Nanobody design against a DUF4286 family protein

The target was a DUF4286 family protein from a Chloroflexota bacterium.

Target sequence: MAKYVFVVLSNSVSDDVDDEFNEWYSGIHVPDFLQFDSVLSARRFTRAEHQFLPSDDALGRRYLAIYEVETDDPAALFEDVHAARVDGRIRPTETIQRDPPPITMLFELTEGPVS

Starting nanobody, numbered sequentially along the chain: EVQLVESGGGLVQAGGSLGLSCSASGLTFSRYIMGWYRQAPGKQREFVARISPYGTTTYADTVKGRFTISRDNAKNTVYLQMNSLKPEDTAVYYCSSFGLYDPDYWGQGTLVTVSS

Structure prediction before any mutation:
Amino acid sequence: MAKYVFVVLSNSVSDDVDDEFNEWYSGIHVPDFLQFDSVLSARRFTRAEHQFLPSDDALGRRYLAIYEVETDDPAALFEDVHAARVDGRIRPTETIQRDPPPITMLFELTEGPVS
Amino acid sequence: EVQLVESGGGLVQAGGSLGLSCSASGLTFSRYIMGWYRQAPGKQREFVARISPYGTTTYADTVKGRFTISRDNAKNTVYLQMNSLKPEDTAVYYCSSFGLYDPDYWGQGTLVTVSS
Repeated sequence: MAKYVFVVLSNSVSDDVDDEFNEWYSGIHVPDFLQFDSVLSARRFTRAEHQFLPSDDALGRRYLAIYEVETDDPAALFEDVHAARVDGRIRPTETIQRDPPPITMLFELTEGPVS
Repeated sequence: EVQLVESGGGLVQAGGSLGLSCSASGLTFSRYIMGWYRQAPGKQREFVARISPYGTTTYADTVKGRFTISRDNAKNTVYLQMNSLKPEDTAVYYCSSFGLYDPDYWGQGTLVTVSS
């Protein structure tokens, strides 16, 4: 099986709903996504105050989710994810910023841990 | 604001054909699963067809082989071609969208009447 990370960068629609957004993401969305056997783990991050370079906010997103994925067929996994969303097995939120939309990307592992 | 607007409904004879379309605005269309549902008077709304961002289609058993869903991402439009229509296909047809994160969105519906 090939190893990937699925990266999602997002915002809430406003500061007023940040708590609701984060509670949904951690308590509902992440567990829903972990239902897939190919999705092994998830971590969530908030954009840190101090960045490598001053004023570096090129992505314009405050929140990051990283899912570790192992699959022989990522296309089939994503079609199963889409079906699960329609079937109610992945639950949405009104608190996520749609414009601009979340940034999503699947990255394949090139090299294992380096220390 | 998300808006889904159906068109193409009308009266058609049994055995005939009709094409529906749904124009979407206020969303990045290519990111969404698009679907068609229908509701006959006195019945619950039922699934008809859906199409994923990559074009994978799923159909209700009652319409397989007769209906075809398609999408044109450049036009922000999803289509339902309905062939071999039956009186039982009479319903209000609703366009829907499903994003991984944001809520379901629904159109106002377009009436399809299939006469005997």

All structures and effects on binding were computed predictions, not measurements.

1. The first swap was D102→W in the binder's CDR3, where the aspartate hydrogen-bonded through its backbone to target R85. Set against the starting design, the variant was predicted to be an equivalent binder. W102 kept that bond, added one to the backbone of target I96, and lay against target I96, R98 and P102. Binder Y101 lost its contact with target V8, which may have offset the gains. The swap was not kept.

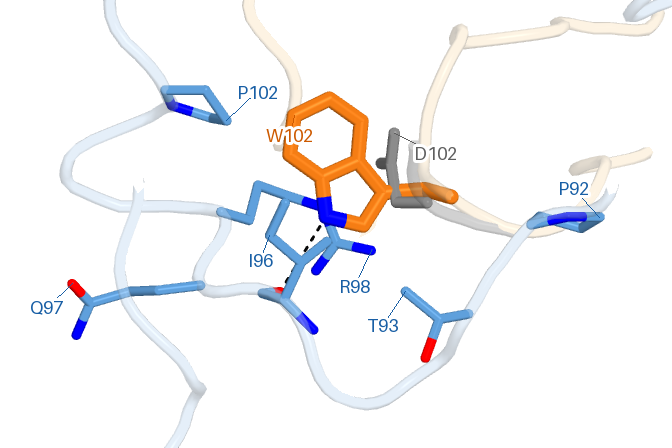
D102→W beside target I96, R98 and P102, with the old side chain gray, the new one orange and target residues blue. These views use one predicted model apiece and draw its polar contacts as dashes; a bond that most other predictions lack is treated as absent in the text.

2. This design carried Y101→F + D104→W in CDR3. Y101 had rested against target V8, H29, I96 and P102 and shared a backbone hydrogen bond with target T93, while D104 formed a salt bridge with target R85. Versus the running best, the variant was modelled to bind far more weakly. It could not be placed reliably on the target. Losing the hydroxyl, losing the salt bridge or adding bulk could each have been responsible, and both swaps were dropped.

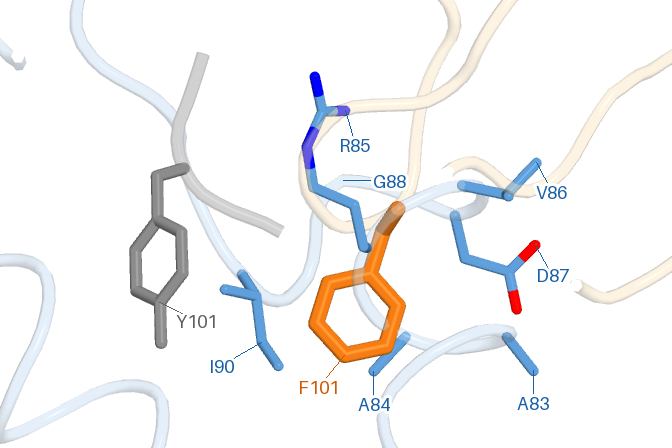
Y101→F, laid onto the earlier design's pose, with target R85, V86 and I90.

3. Next came G99→A + Y101→L. The backbone of G99 had hydrogen-bonded to target R85, and Y101 sat among target V8, H29, I96 and P102. Introduced into the binder, the pair gave a predicted affinity that was severely compromised. No dependable binding geometry emerged. The loop may have needed glycine's backbone freedom, the aromatic ring, or both.

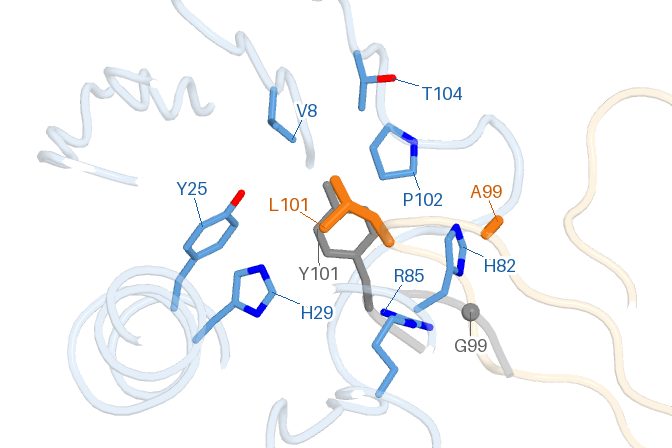
G99→A + Y101→L with target V8, H29, R85 and P102.

4. R31→Q + T56→H changed CDR1 and CDR2. R31 had touched target P101 and hydrogen-bonded to the backbone of target P102, while T56 lay against target E79 and hydrogen-bonded to it. Set against the running best, the variant was an equivalent binder in the prediction. Q31 made no lasting contact, and H56 stayed against target E79 without the hydrogen bond. The lost interactions therefore seemed to contribute little. Neither swap was kept.

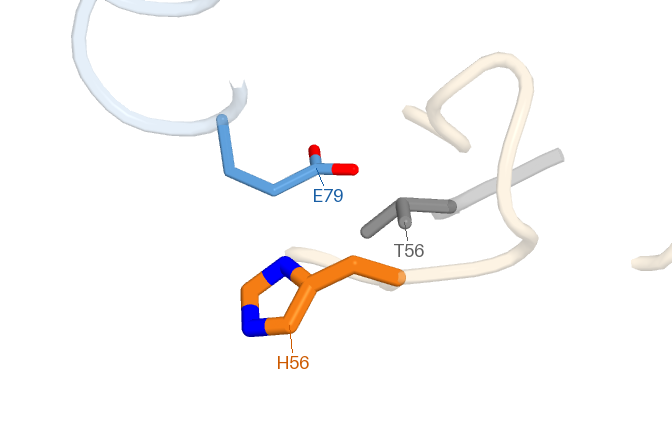
T56→H beside target E79.

5. This design combined S52→G + F98→P. S52 in CDR2 had hydrogen-bonded to target E79, and F98 in CDR3 leaned on target V86. Versus the running best, the variant was expected to bind much more weakly. G52 only grazed target E79, while P98 still met target V86. Binder Y54 gained contacts with target A75 and E79, but binder I33 and R50 left target V86, and binder R31 left target P101. This suggested a shifted binder, though the design could not show which swap was responsible.

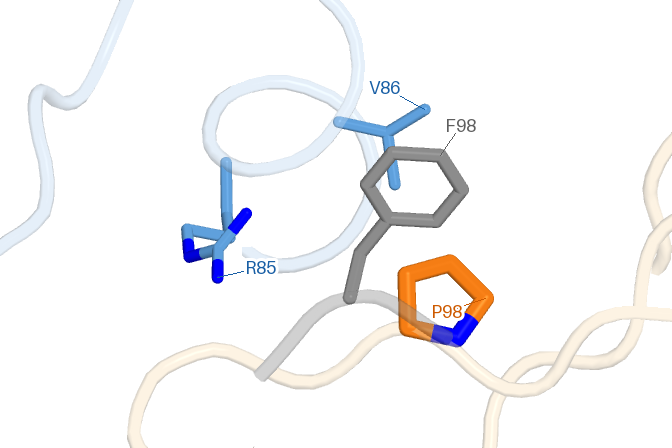
F98→P with target R85 and V86.

6. G26→D replaced a CDR1 glycine that only brushed target R98. The swap improved the predicted affinity and became part of the running best. D26 held no steady contact with the target, so the contacts did not explain the gain. Longer-range attraction to the positive target R98 was one possibility.

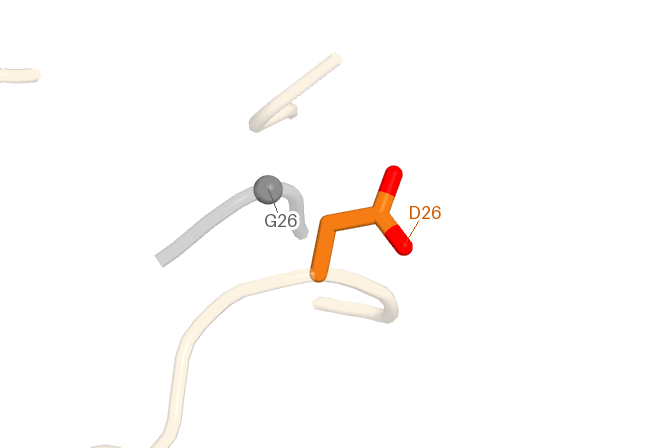
G26→D, with no target residue near enough to be drawn.

7. D102→W was tried again, now alongside D26. Here D102 had its backbone bond to target R85 and also lay against target R98, forming a salt bridge. Set against the running best, the variant was computed to be an equivalent binder. W102 made the same contacts as in design 1. Binder R31, Y101 and P103 gained interactions, but Y101 lost target V8 and W24, and binder L100 lost target F33. The gains probably just balanced these losses and that of the salt bridge, and the swap was not kept.

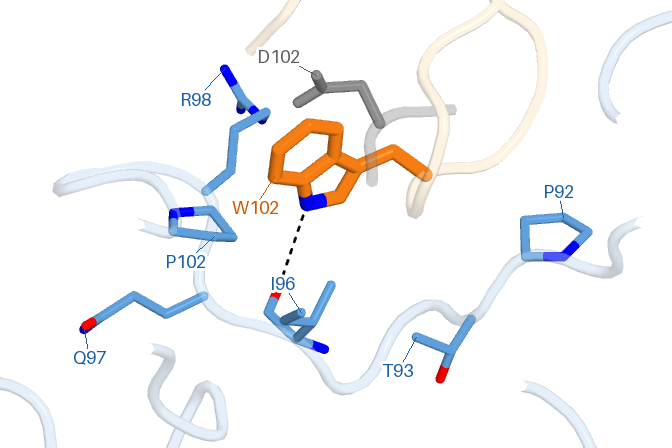
D102→W with target T93, I96, R98 and P102.

8. F98→P was made alone, removing the ring that rested on target V86. Versus the running best, the variant was predicted to bind far more weakly. Its position on the target was uncertain. Proline lacks a backbone NH and restricts the chain, so it may have distorted the base of CDR3 as well as covering less surface. This swap could have been enough to account for design 5.

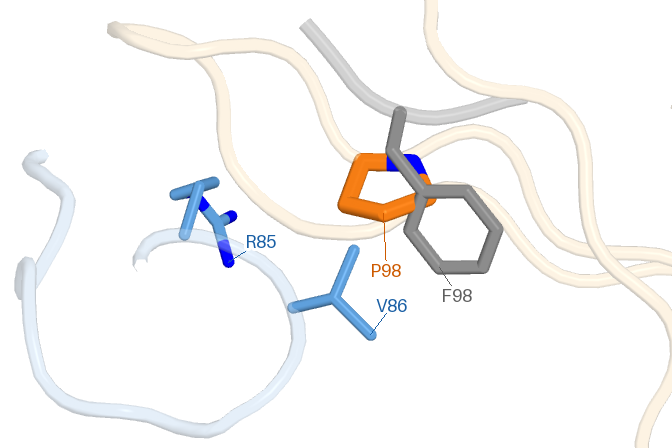
F98→P beside target R85 and V86.

9. S52→T added a methyl group to the serine that hydrogen-bonded to target E79. In the binder, it gave a sharply reduced predicted affinity. T52 kept the bond and also pressed against target E79, so the contacts offered no clear explanation. A branch so close to the backbone may have fitted this site poorly.

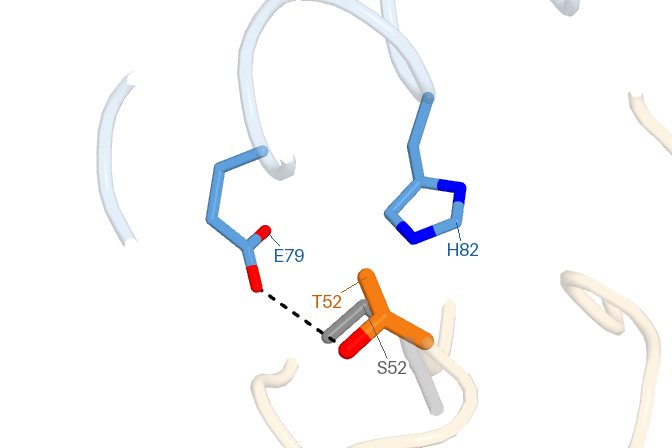
S52→T with target E79 and H82.

10. I33→V shortened a CDR1 side chain that sat against H82 and V86 on a target helix. Set against the running best, the variant was predicted to be a stronger binder. V33 touched the same residues, so the reason was not evident, although the smaller group may have let the helix settle more comfortably. The running best now carried G26→D + I33→V.

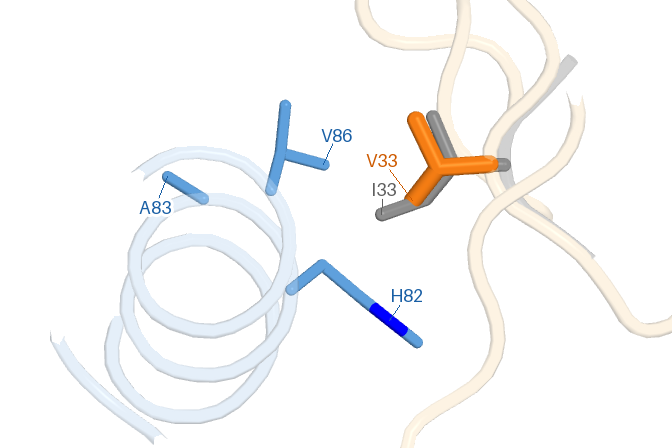
I33→V with target H82, A83 and V86.

11. R31→W replaced an arginine that by now only skimmed target P101. The variant and the running best were modelled to bind about the same. W31 lay against target P101, and binder Y101 and P103 gained contacts around target T93 and E94. However, binder T56, L100 and Y101 lost packing against target E79, F33 and W24, respectively. The changes apparently cancelled, and R31 stayed.

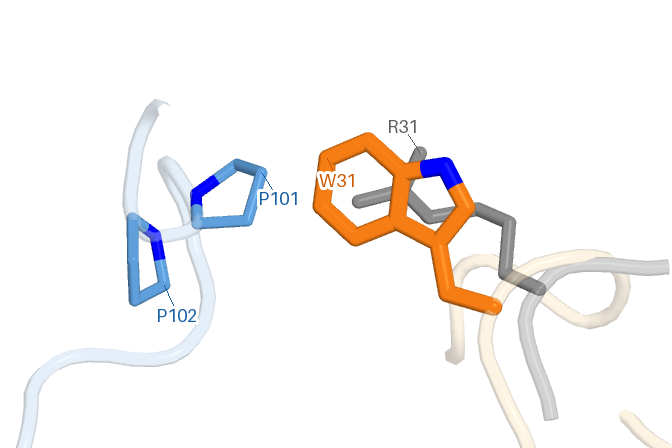
R31→W beside target P101 and P102.

12. S52→N put an amide in place of the hydroxyl bonded to target E79. Predicted affinity was conserved. N52 kept a hydrogen bond to that glutamate, and binder R50 gained a salt bridge to it. Binder T56 lost its own bond there, and binder V33 and R50 came off target V86. A modest polar group without threonine's early branch seemed tolerable, but the swap was not kept.

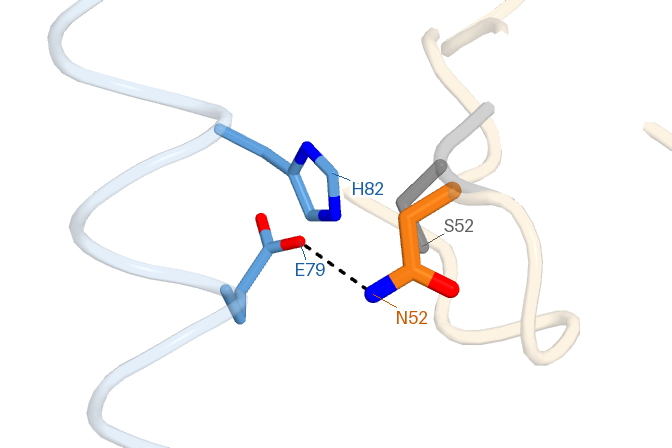
S52→N with target E79 and H82.

13. This design joined R31→W + D102→W. R31 had scarcely reached target P101, while D102 touched target R98 and bonded through its backbone to target R85. Set against the running best, the variant was computed to be a stronger binder. W31 covered target P101, P102 and T104. W102 kept the backbone bond, bonded to the backbone of target I96, and lay against target I96, R98, P101 and P102. Target R98 also gained a salt bridge and hydrogen bond with binder D26 and contact with binder V2, although binder L100 and Y101 lost some contacts. Neither tryptophan had helped alone in earlier backgrounds, so they may have supported each other around the target's prolines. Both were carried forward.

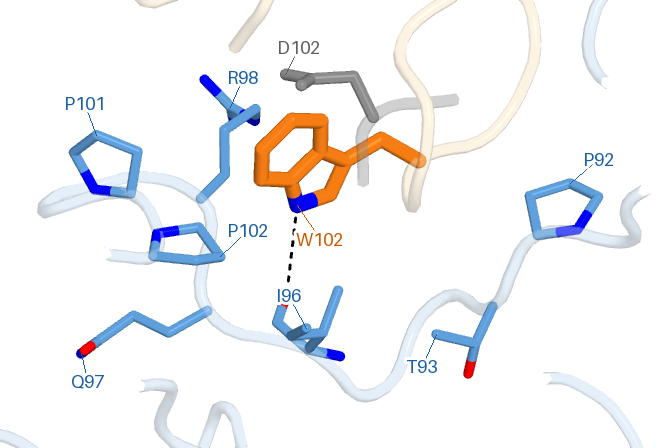
D102→W with target I96, R98, P101 and P102.

14. S52→R put a long, positive side chain where serine hydrogen-bonded to target E79. Versus the new running best, the variant was predicted to bind far more weakly. R52 formed a salt bridge with target E79 and touched target H82, but binder T28 and W102 both lost target P101. Making room for arginine probably disturbed the other side of the interface.

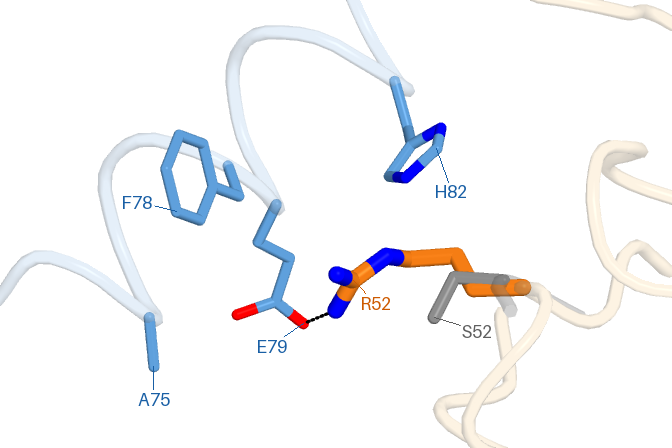
S52→R with target A75, F78, E79 and H82.

15. L100→R changed a CDR3 leucine nestled against target H29 and I90. Introduced into the binder, it left the computed affinity severely compromised. The variant had no trustworthy placement on the target. A long, charged group likely did not suit this partly nonpolar site.

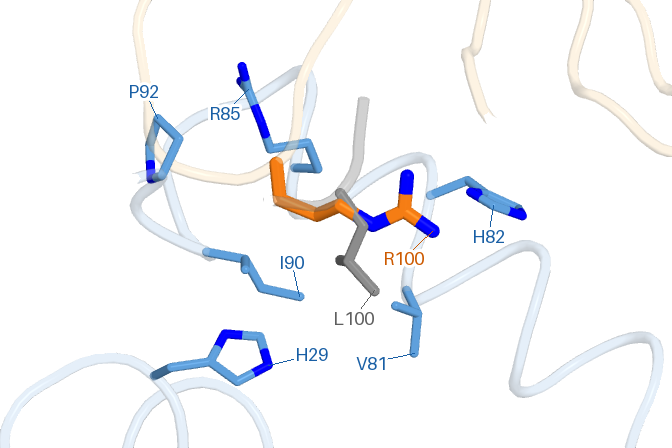
L100→R, laid onto the earlier design's pose, with target H29, R85 and I90.

16. V33→A further trimmed the side chain facing target H82 and V86. Set against the running best, the variant was expected to be a much weaker binder. A33 hardly reached target V86, binder L100 lost target H29, and binder T28 and W102 lost target P101. Together with design 10, this suggested a size optimum near valine.

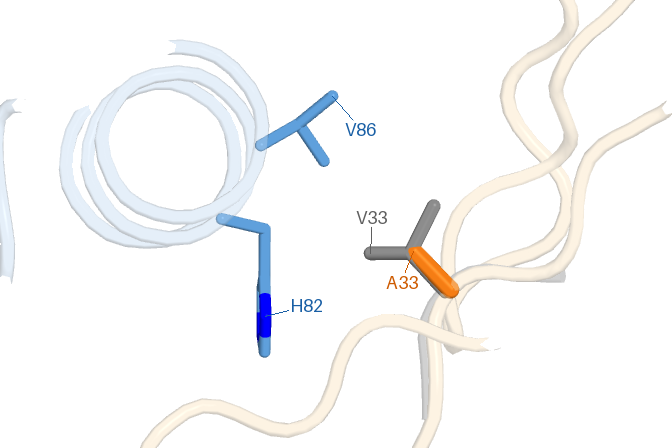
V33→A beside target H82 and V86.

17. W31→N removed the indole lying across target P101, P102 and T104. Versus the running best, the variant was modelled to bind more weakly. N31 found no stable partner, and binder T28 and W102 lost target P101. Position 31 had tolerated change earlier, so its ring seemed to matter once W102 was present.

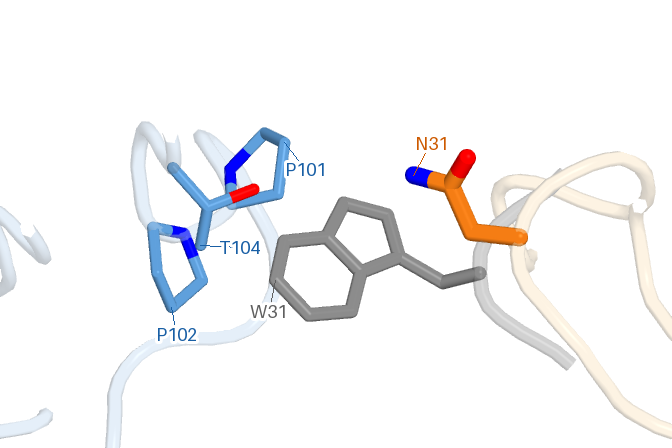
W31→N with target P101, P102 and T104.

18. This design carried D26→W + P53→V. D26 had a salt bridge and a backbone hydrogen bond with target R98, though it sat near the like-charged target D99. P53 in CDR2 rested on target H82. The pair reduced the predicted affinity. W26 made no persistent contact, while V53 still met target H82. Binder Y54 gained contacts along that helix, but binder V2, W31 and L100 lost target R98, T104 and H29, respectively. The missing salt bridge or a less rigid CDR2 could have been the cause.

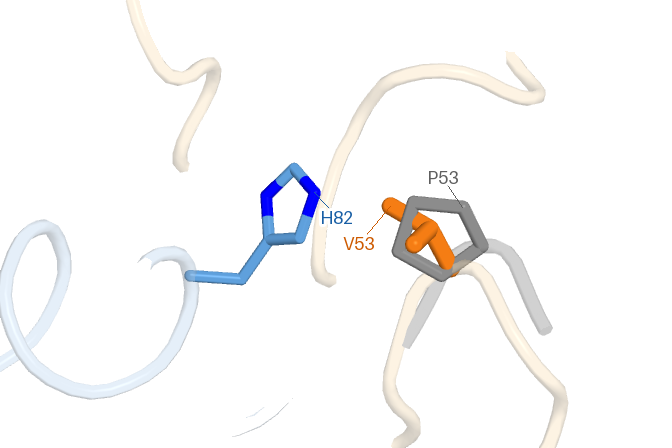
P53→V beside target H82.

19. P53→D put a carboxylate in place of the ring against target H82. Set against the running best, the variant was predicted to be a far weaker binder. D53 hydrogen-bonded to that histidine instead of packing against it. Binder V2 lost target R98, and binder T28 and W102 lost target P101. The new bond probably could not repay the lost nonpolar contact and the cost of partly burying a charge.

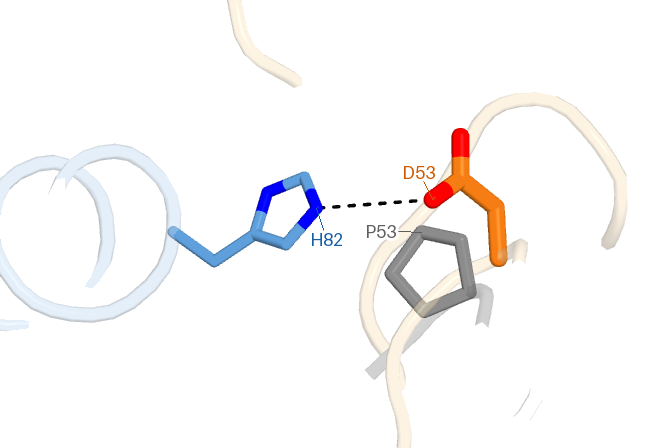
P53→D beside target H82.

The best design overall was design 13, carrying G26→D + R31→W + I33→V + D102→W. It was predicted to bind far better than the start, with a confidently modelled interface.

Final sequence: EVQLVESGGGLVQAGGSLGLSCSASDLTFSWYVMGWYRQAPGKQREFVARISPYGTTTYADTVKGRFTISRDNAKNTVYLQMNSLKPEDTAVYYCSSFGLYWPDYWGQGTLVTVSS

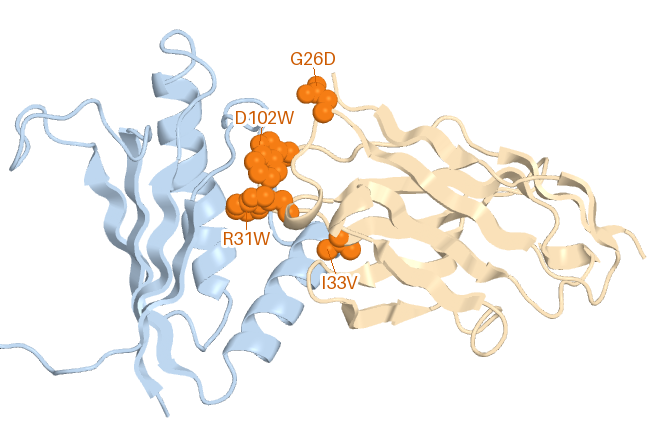
The whole final complex, with the target pale blue, the binder pale orange and side chains that differ from the start as orange spheres.

The predictions favored a binder whose CDR3 carried much of the interface: F98 on target V86, nonpolar L100 on target H29 and I90, and aromatic Y101 among target W24, H29, I96 and P102. Binder G99 and D104 held target R85, although they and Y101 were changed only in pairs, leaving their individual importance uncertain. Tryptophans at binder positions 31 and 102 were favored together around target P101 and P102, as was aspartate at 26 near target R98. Facing target E79, H82 and V86, the preferred binder residues were valine at 33, serine or asparagine at 52, and proline at 53.

The predictions disfavored proline at binder position 98, arginine at 100, threonine or arginine at 52, aspartate at 53, alanine at 33, and asparagine at 31 alongside W102. Close fit of nonpolar and aromatic side chains appeared to count for more than a new salt bridge or hydrogen bond that cost packing elsewhere.